The starting design was a 75-residue minibinder modelled against the UPF0310 protein HMPREF0556_10801 from Listeria grayi. Nothing was measured experimentally: all structures and binding effects were computed predictions.

Target sequence: MMTKYWVGVASKNHVELGVDGGFSQLCHGKHAPLVRMKPGDFIFYYAPKVSLEGKESYQRIIALGKIVSEKPYQVSMGEDFHPYRKDVSFYHPEREVPLSELNQLAEWIEVRPRLRYGHFEISKSLFQAIGMLMFPSKKEK

Starting design: MISAEDLEEIMKRHGFNDFAIILAAQSGSRDEDGYLTFTREELREILEIFSDDEREIEEVVDEILRVQRENFENQ

Here is the predicted structure of the unmutated complex.
């Protein structure tokens, strides 16, 4: 089984709900993006804004998680909203990764247009590069 | 159990970067004092992300598990 690495896009407040609840919800609660992710896959969350309703920019990768469940499940979030979710084990980042730092990565520049799709796969090397920014090395030597 | 410091030392000696070390450290069971306990499978899953060398992976896993066992026996 080949591990895949993903970026999901959600407002900061929605990502925080997922981190607190141990779940991934993507693309306004769609089923299909969750099906593509398998247990053992990893996801970074990019937050373009603080909230969906507001205009305040954020533009950072703020979370990293590992997919731990196979089958999406549906929840009720009110009258007409029944989004799909998957269970995720989230890591505790040492820092958020601002877009200015991401833009220094050549492989990020290549995939950056896909942010508007809300969920997309990235290479293992880009995953490692972003991870090293989120968990920077302590001073060596 | 194994300390986070010993885990880091072992992994650095075998050439793993800090991201690998943090993913490994956060994947194990952690007690109130921050000491870690791992299964072989948990360690392999993380190390396989950062290495294709199965012998190296098994050497690192064996060393971590040995320290973990020795610390339990010496408590």
């Amino acid at each position: 089984m080949m591990t895949k690495y993903w970026v999901g896009v959600a407002s900061k407040n929605h990502v925080e709900l997922g981190v607190d609840g141990g779940f991934s919800q993507l693309c306004h609660g769609k089923h299909a993006p969750l099906v593509r992710m398998k247990p053992g896959d990893f996801i970074f969350y990019y937050a373009p804004k603080v909230s969906l309703e507001g205009k305040e920019s954020y533009q950072r990768i703020i979370a990293l998680g590992k997919i731990v469940s196979e089958k999406p499940y549906q929840v009720s979030m009110g009258e007409d909203f029944h989004p799909y979710r998957k269970d995720v084990s989230f890591y505790h980042p040492e820092r958020e990764v601002p877009l200015s730092e991401l833009n220094q990565l050549a492989e990020w520049i290549e995939v950056r247009p896909r942010l508007r799709y809300g969920h997309f796969e990235i290479s293992k090397s880009l995953f490692q590069a972003i991870g090293m920014l989120m968990f920077p090395s302590k001073k060596e030597k | 159990m194994i300390s986070a410091e010993d885990l880091e030392e072992i992994m650095k000696r075998h050439g793993f970067n800090d991201f690998a070390i943090i993913l490994a450290a956060q994947s194990g069971s952690r007690d109130e004092d921050g000491y870690l306990t791992f299964t072989r499978e948990e360690l392999r899953e993380i190390l396989e992300i950062f290495s294709d060398d199965e012998r190296e992976i098994e050497e690192v896993v064996d060393e971590i598990l040995r320290v973990q066992r020795e610390n339990f026996e010496n408590q």

The binder's second helix lay across a largely hydrophobic patch. Its F19 sat among target L64, F127, Q128, G131, M132 and F135, while D18, I22, L23 and Q26 met neighbouring strands and loops. The binder's third helix added contacts through E45, I49 and F50. Each mutant was made from, and compared with, the best design so far, called the reference.

The first mutant combined F19→I, in the hydrophobic patch, with F50→M, which replaced a ring resting on target Q128. Scoring suggested poorer binding to the target. The mutant could not be placed reliably, so its contacts were unknown, but losing two aromatic rings plausibly left less surface buried.

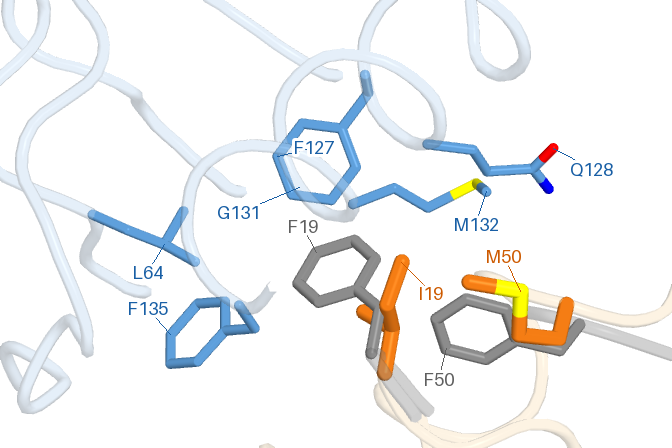
F19→I and F50→M are shown near target L64, F127, Q128 and F135, with old side chains gray, new ones orange and target residues blue. Dashes in these pictures mark polar contacts in a single prediction; the description keeps to bonds found in a majority of the models.

I22→V shortened a side chain touching target F135, and F50→W enlarged the ring on target Q128. Predicted affinity was maintained, and the reference stayed. Both new residues kept those partners as the binder shifted, suggesting that a change in seating absorbed the differences in size.

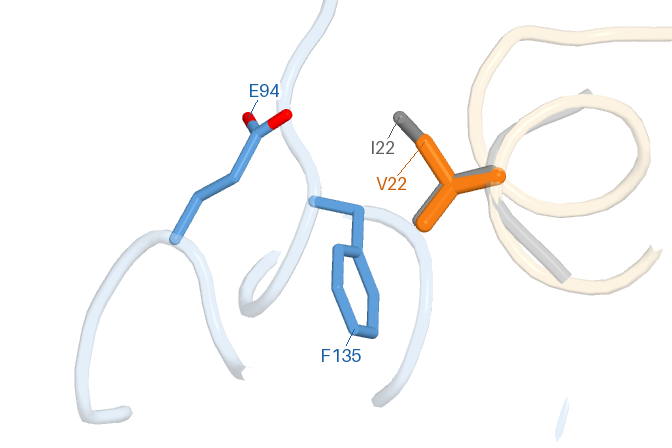
I22→V is shown beside target E94 and F135.

L23→K replaced a leucine lying against target F42 and Y91, and D52→Q altered a loop residue that grazed target K124. The computed verdict was a large loss. No dependable binding arrangement emerged, probably because a charged lysine is costly to bury between aromatic rings.

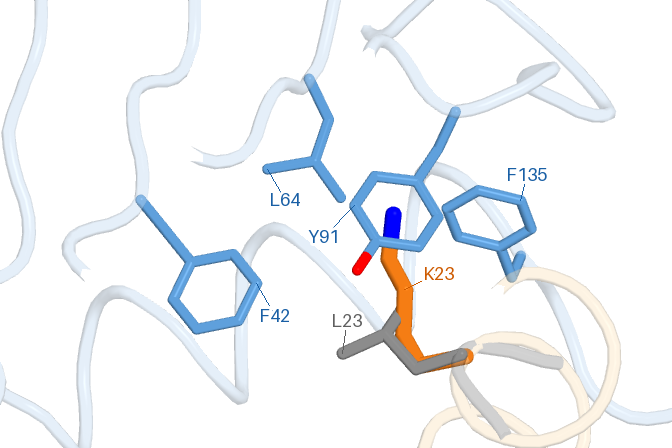
L23→K is overlaid on the reference pose, with target F42, L64, Y91 and F135.

A24→F, S29→D and R30→P changed residues without lasting target contacts, while I49→P replaced one that touched target F42 and hydrogen-bonded through its backbone to target K124 and Q128. Scoring suggested unchanged binding, and the swaps were not kept. The binder adopted a different pose, with P49 only brushing target M132 and K138, so the tie said little about proline in the original arrangement.

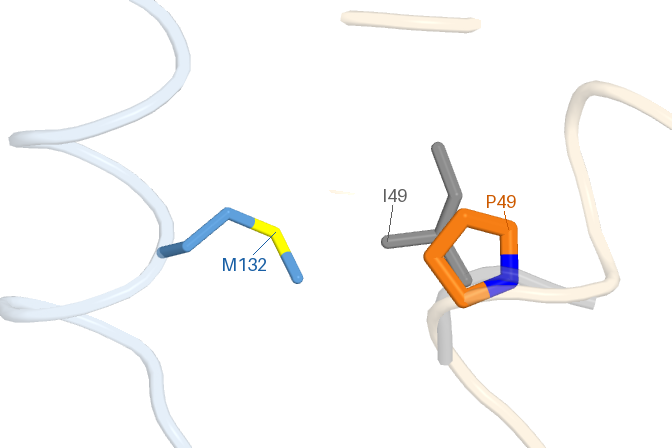
I49→P is shown near target M132, with the old binder overlaid on the new pose.

F19→M and L23→I exchanged the ring in the hydrophobic patch and the leucine on target F42 and Y91 for other nonpolar residues. Predicted affinity worsened. The binder's placement became uncertain, hinting that the patch required particular shapes as well as hydrophobicity: methionine is more flexible than phenylalanine, and isoleucine branches closer to the backbone than leucine.

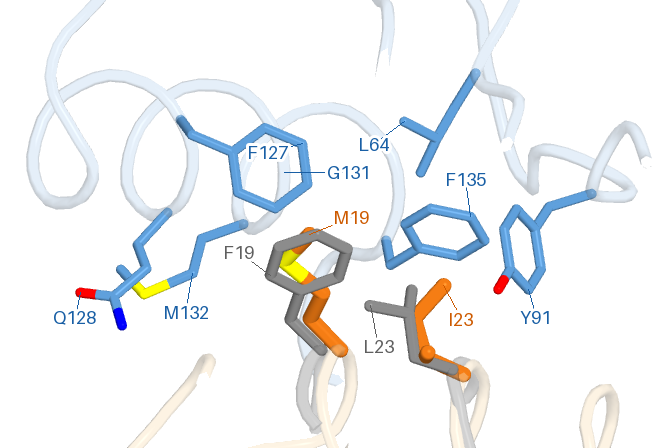
F19→M and L23→I are shown among target L64, Y91, F127, M132 and F135.

The next mutant carried D18→W, I22→L, E45→K and I46→K. D18 had hydrogen-bonded to target S137 and K138, I22 had touched target F135, E45 had formed a salt bridge with target K66, and I46 had grazed target Y91. The computed verdict was neutral, leaving the reference in place. In a different pose, W18 covered target L64, Y91 and F135, L22 met target F42 and F127, and K45 had no stable partner. New hydrophobic packing may have offset the lost polar bonds.

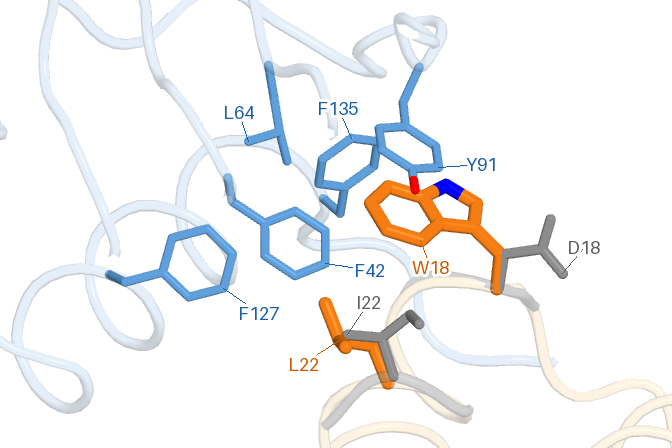
D18→W and I22→L are shown with target F42, L64, Y91, F127 and F135, the old binder overlaid on the new pose.

N17→P changed a loop residue that brushed target M132, and Q26→K replaced one that lay against target Y91 and H92 and hydrogen-bonded to the latter's backbone. Scoring suggested much better binding, and this mutant became the reference. P17 now rested on target M132, while K26 lay along target S89 and Y91 and bonded to the backbone of target F90. Binder I22, L23 and I49 gained packing against target Y91, F127 and K124, respectively, although I49 lost its hydrogen bond to that lysine. Proline may have steadied the start of the helix while lysine secured its far end, but their contributions were not separated.

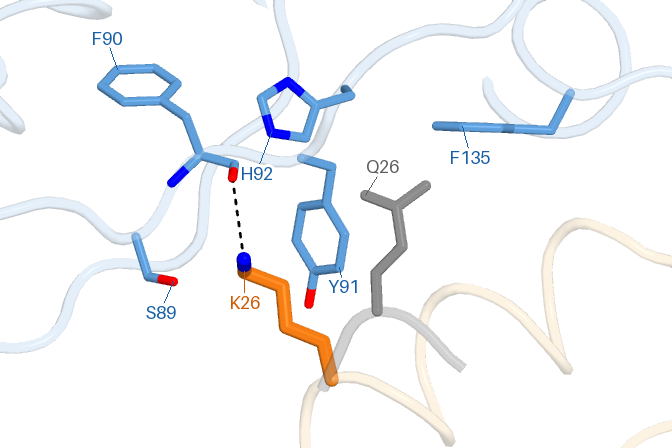
Q26→K is shown with target S89, F90, Y91 and H92.

L23→A trimmed the side chain contacting target F42, Y91 and F127, and E48→N changed a residue whose backbone bonded to target K124. Predicted affinity worsened sharply. No reliable pose remained, plausibly because alanine was too small to fill the space between the three rings.

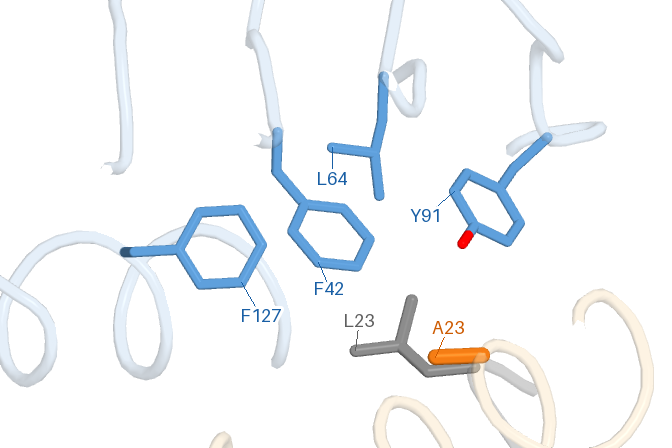
L23→A is shown among target F42, L64, Y91 and F127.

I22→L reshaped a contact with target Y91 and F135, and D52→E lengthened the acid grazing target K124. The computed verdict was a loss. L22 kept both partners and E52 formed a salt bridge with target K124, but binder K26 lost contact with target S89. Leucine may have nudged the helix, although the contacts did not clearly explain the result.

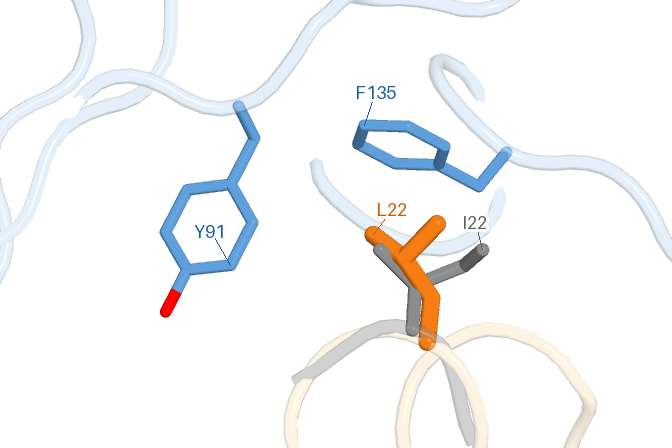
I22→L is shown against target Y91 and F135.

K12→L, L23→E, S27→E and D52→F came together. K12 had no regular partner, L23 sat against three target rings, and S27 and D52 skimmed target K66 and K124, respectively. Scoring suggested much poorer binding. The complex could not be modelled with confidence; burying a carboxylate at position 23 was the likeliest cause, consistent with the earlier lysine result.

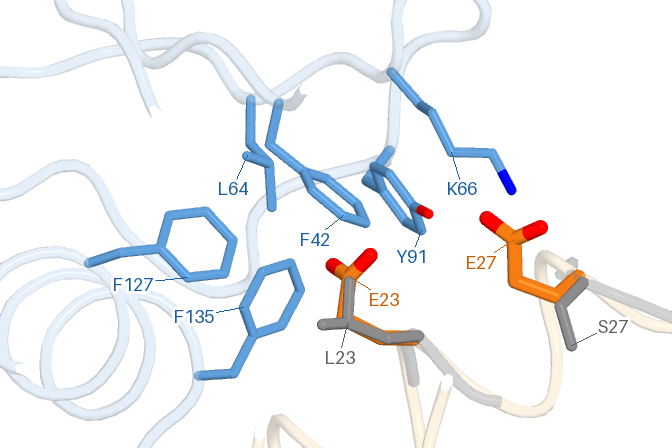
L23→E and S27→E are overlaid on the reference pose, near target F42, K66, Y91 and F127.

K12→R altered a first-helix residue with no lasting contact, and I22→V shortened the side chain on target Y91 and F135. Predicted affinity improved, and both swaps entered the reference. V22 retained both partners, while R12 just reached target K138. Valine may have fitted more comfortably, but it had earlier appeared in a neutral mutant, so any benefit could have depended on its surroundings or come from arginine.

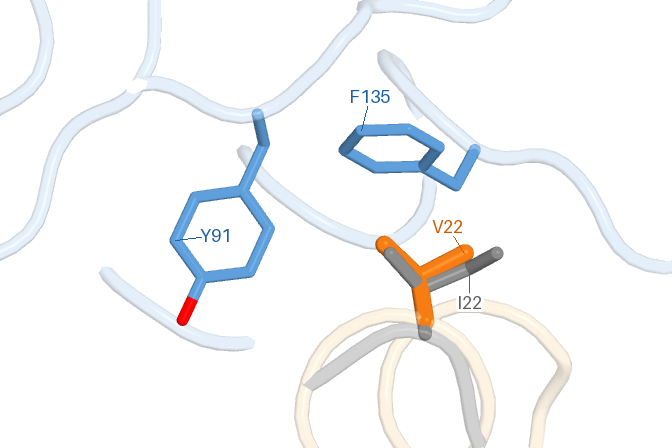
I22→V is shown against target Y91 and F135.

D18→N changed a residue that touched target S137 and bonded to it through the binder backbone, and K26→H replaced the lysine spanning target S89, F90 and Y91. The computed verdict was neutral, and neither swap was kept. N18 hydrogen-bonded to target E94 and the backbone of target P136, while H26 bonded to target S89 and stayed against Y91. One set of polar contacts apparently substituted for another.

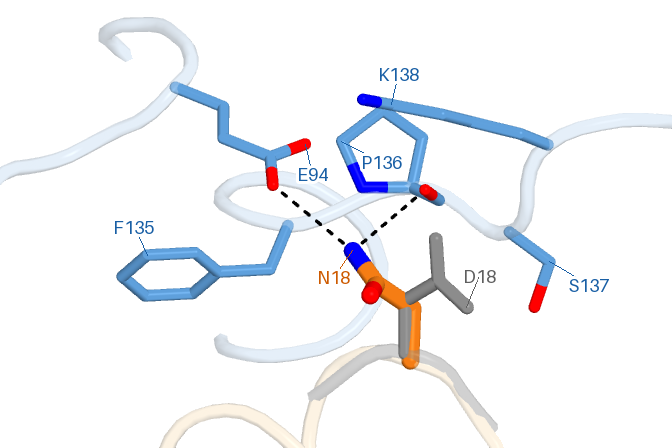
D18→N is shown with target E94, P136, S137 and K138.

D18→H replaced the same aspartate beside target S137, accompanied by I21→V, S27→A and E42→Q at positions then lacking stable contacts. Scoring suggested better binding, and all four swaps were carried forward. H18 hydrogen-bonded to target E94 and lay against target F135, P136 and S137, while binder I49 lost its packing on target K124. The other three residues stayed out of steady contact, making histidine's combination of a flat ring and a polar nitrogen the likely, though unisolated, cause.

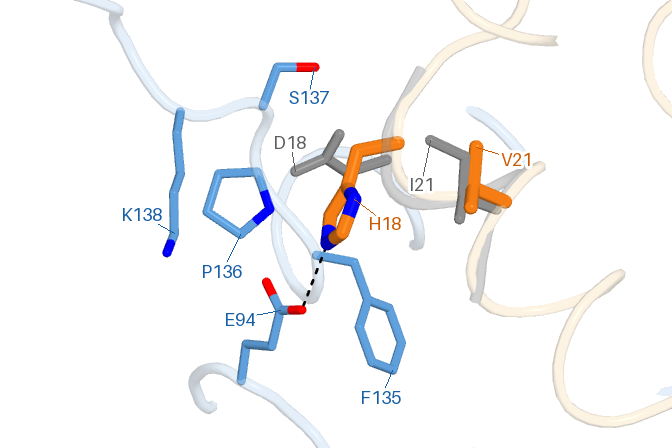
D18→H and I21→V are shown with target E94, F135, P136 and S137.

H18→G removed that ring from target E94 and the loop around target P136, and R12→F replaced an arginine that by now had no consistent partner. Predicted affinity worsened. F12 reached target K139, but G18 only grazed target K138. Losing the histidine contacts, along with glycine's tendency to loosen helices, probably outweighed the added packing.

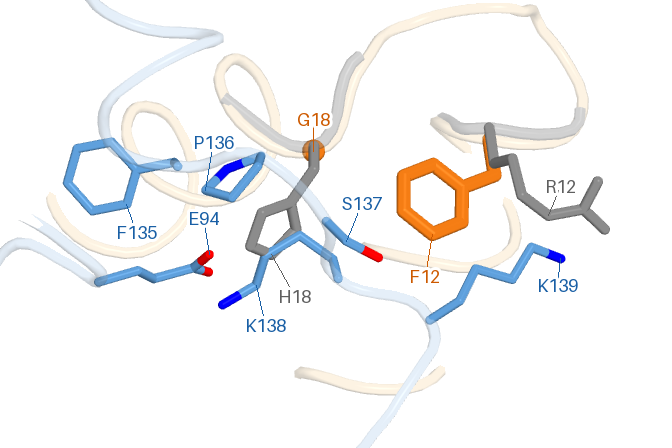
H18→G and R12→F are shown with target E94 and residues F135 to K139.

F50→Y added a hydroxyl to the ring on target Q128, and D52→S removed the charge near target K124. The computed verdict was a loss. Y50 kept its partner and S52 had none, while binder P17 and I49 lost packing against target M132 and F127, respectively. The swaps may have disturbed how the wider interface was seated.

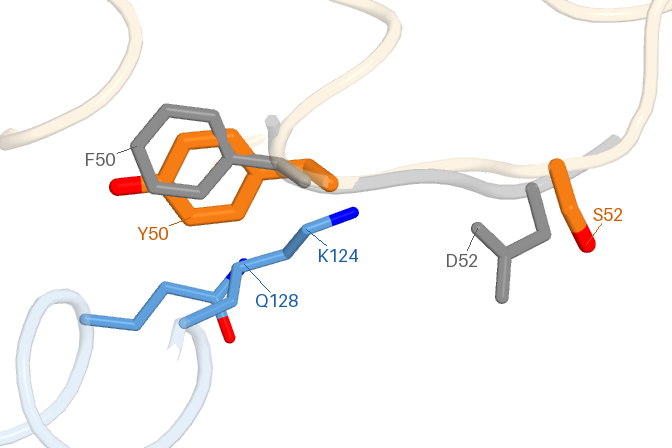
F50→Y and D52→S are shown beside target K124 and Q128.

F19→H changed the ring in the hydrophobic patch, and I46→W enlarged a residue with no persistent contact. Scoring suggested much poorer binding. No trustworthy pose was found. A polar ring probably suited the patch badly, though the bulky tryptophan could also have contributed.

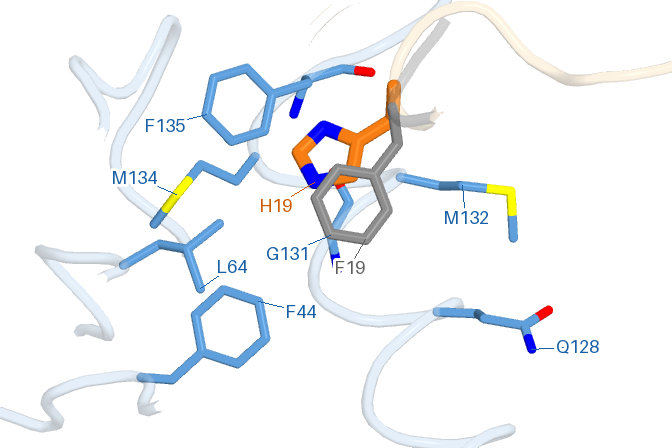
F19→H is overlaid on the reference pose, among target F44, L64, G131, M132 and F135.

F19→V and F50→V shrank the rings in the patch and on target Q128, while E48→Q and D52→E changed residues that skimmed target K124. Predicted affinity worsened greatly. V19 reached only target G131 and F135, V50 made marginal contacts, and binder L23 lost target F127. Target K124 gained a hydrogen bond from the Q48 backbone and a salt bridge from E52, which apparently could not replace the aromatic packing.

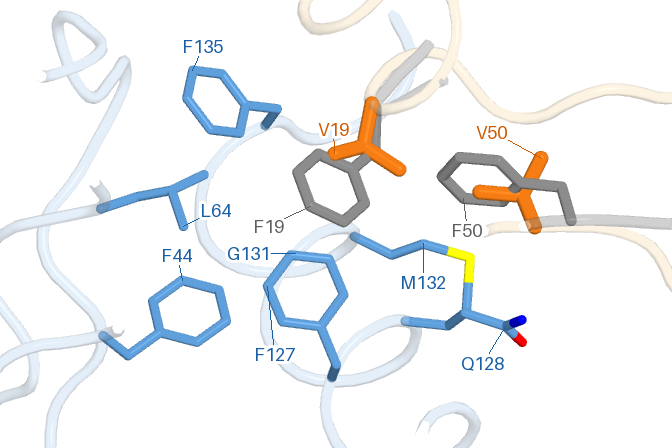
F19→V and F50→V are shown with target L64, F127, Q128, G131 and F135.

I46→V shortened a residue lacking a stable partner, and E48→N replaced the glutamate grazing target K124. The computed verdict was neutral, and the reference stayed. V46 remained out of steady contact, and the N48 backbone bonded to target K124. This tolerance of E48→N pointed to L23→A as the cause of the earlier loss when those two were paired.

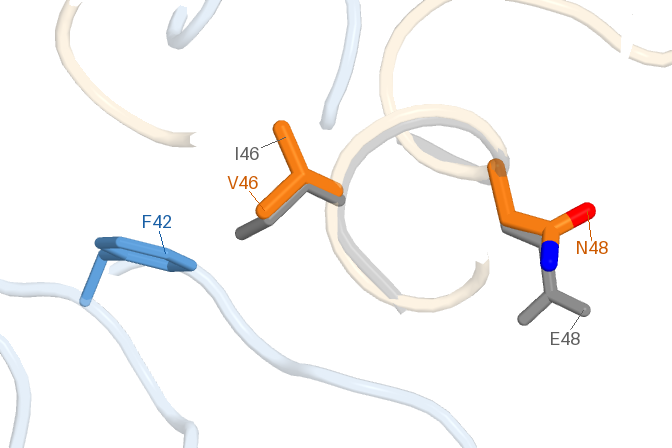
E48→N and I46→V are shown with target F42.

The best design overall carried K12→R, N17→P, D18→H, I21→V, I22→V, Q26→K, S27→A and E42→Q. It was predicted to bind far better than the starting design, with a confidently modelled interface.

Final design: MISAEDLEEIMRRHGFPHFAVVLAAKAGSRDEDGYLTFTREQLREILEIFSDDEREIEEVVDEILRVQRENFENQ

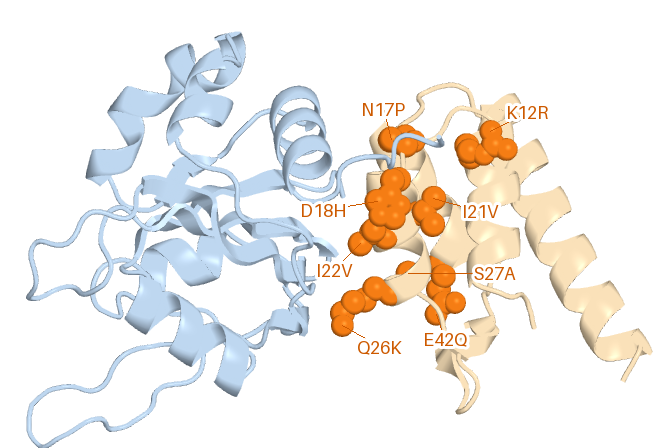
The final complex is shown with the target pale blue, the binder pale orange and side chains that differ from the start as orange spheres.

The predictions favored a binder anchored by two hydrophobic side chains on its second helix: phenylalanine at 19, between target L64 and the helix around target G131, and leucine at 23, against target F42, Y91 and F127. Around them, they favored proline at 17 on target M132, a hydrogen-bonding ring at 18 between target E94 and the target's P136 loop, a compact valine at 22, and lysine or possibly histidine at 26 beside target Y91. These preferences came from combined swaps, so individual credit remained uncertain. Binder I49 and F50 supplied supporting contacts near target F42, F127 and Q128. The predictions argued against smaller, polar or reshaped residues at 19 and 23, especially charges at 23, against glycine at 18, and against trading hydrophobic packing for a salt bridge to target K124.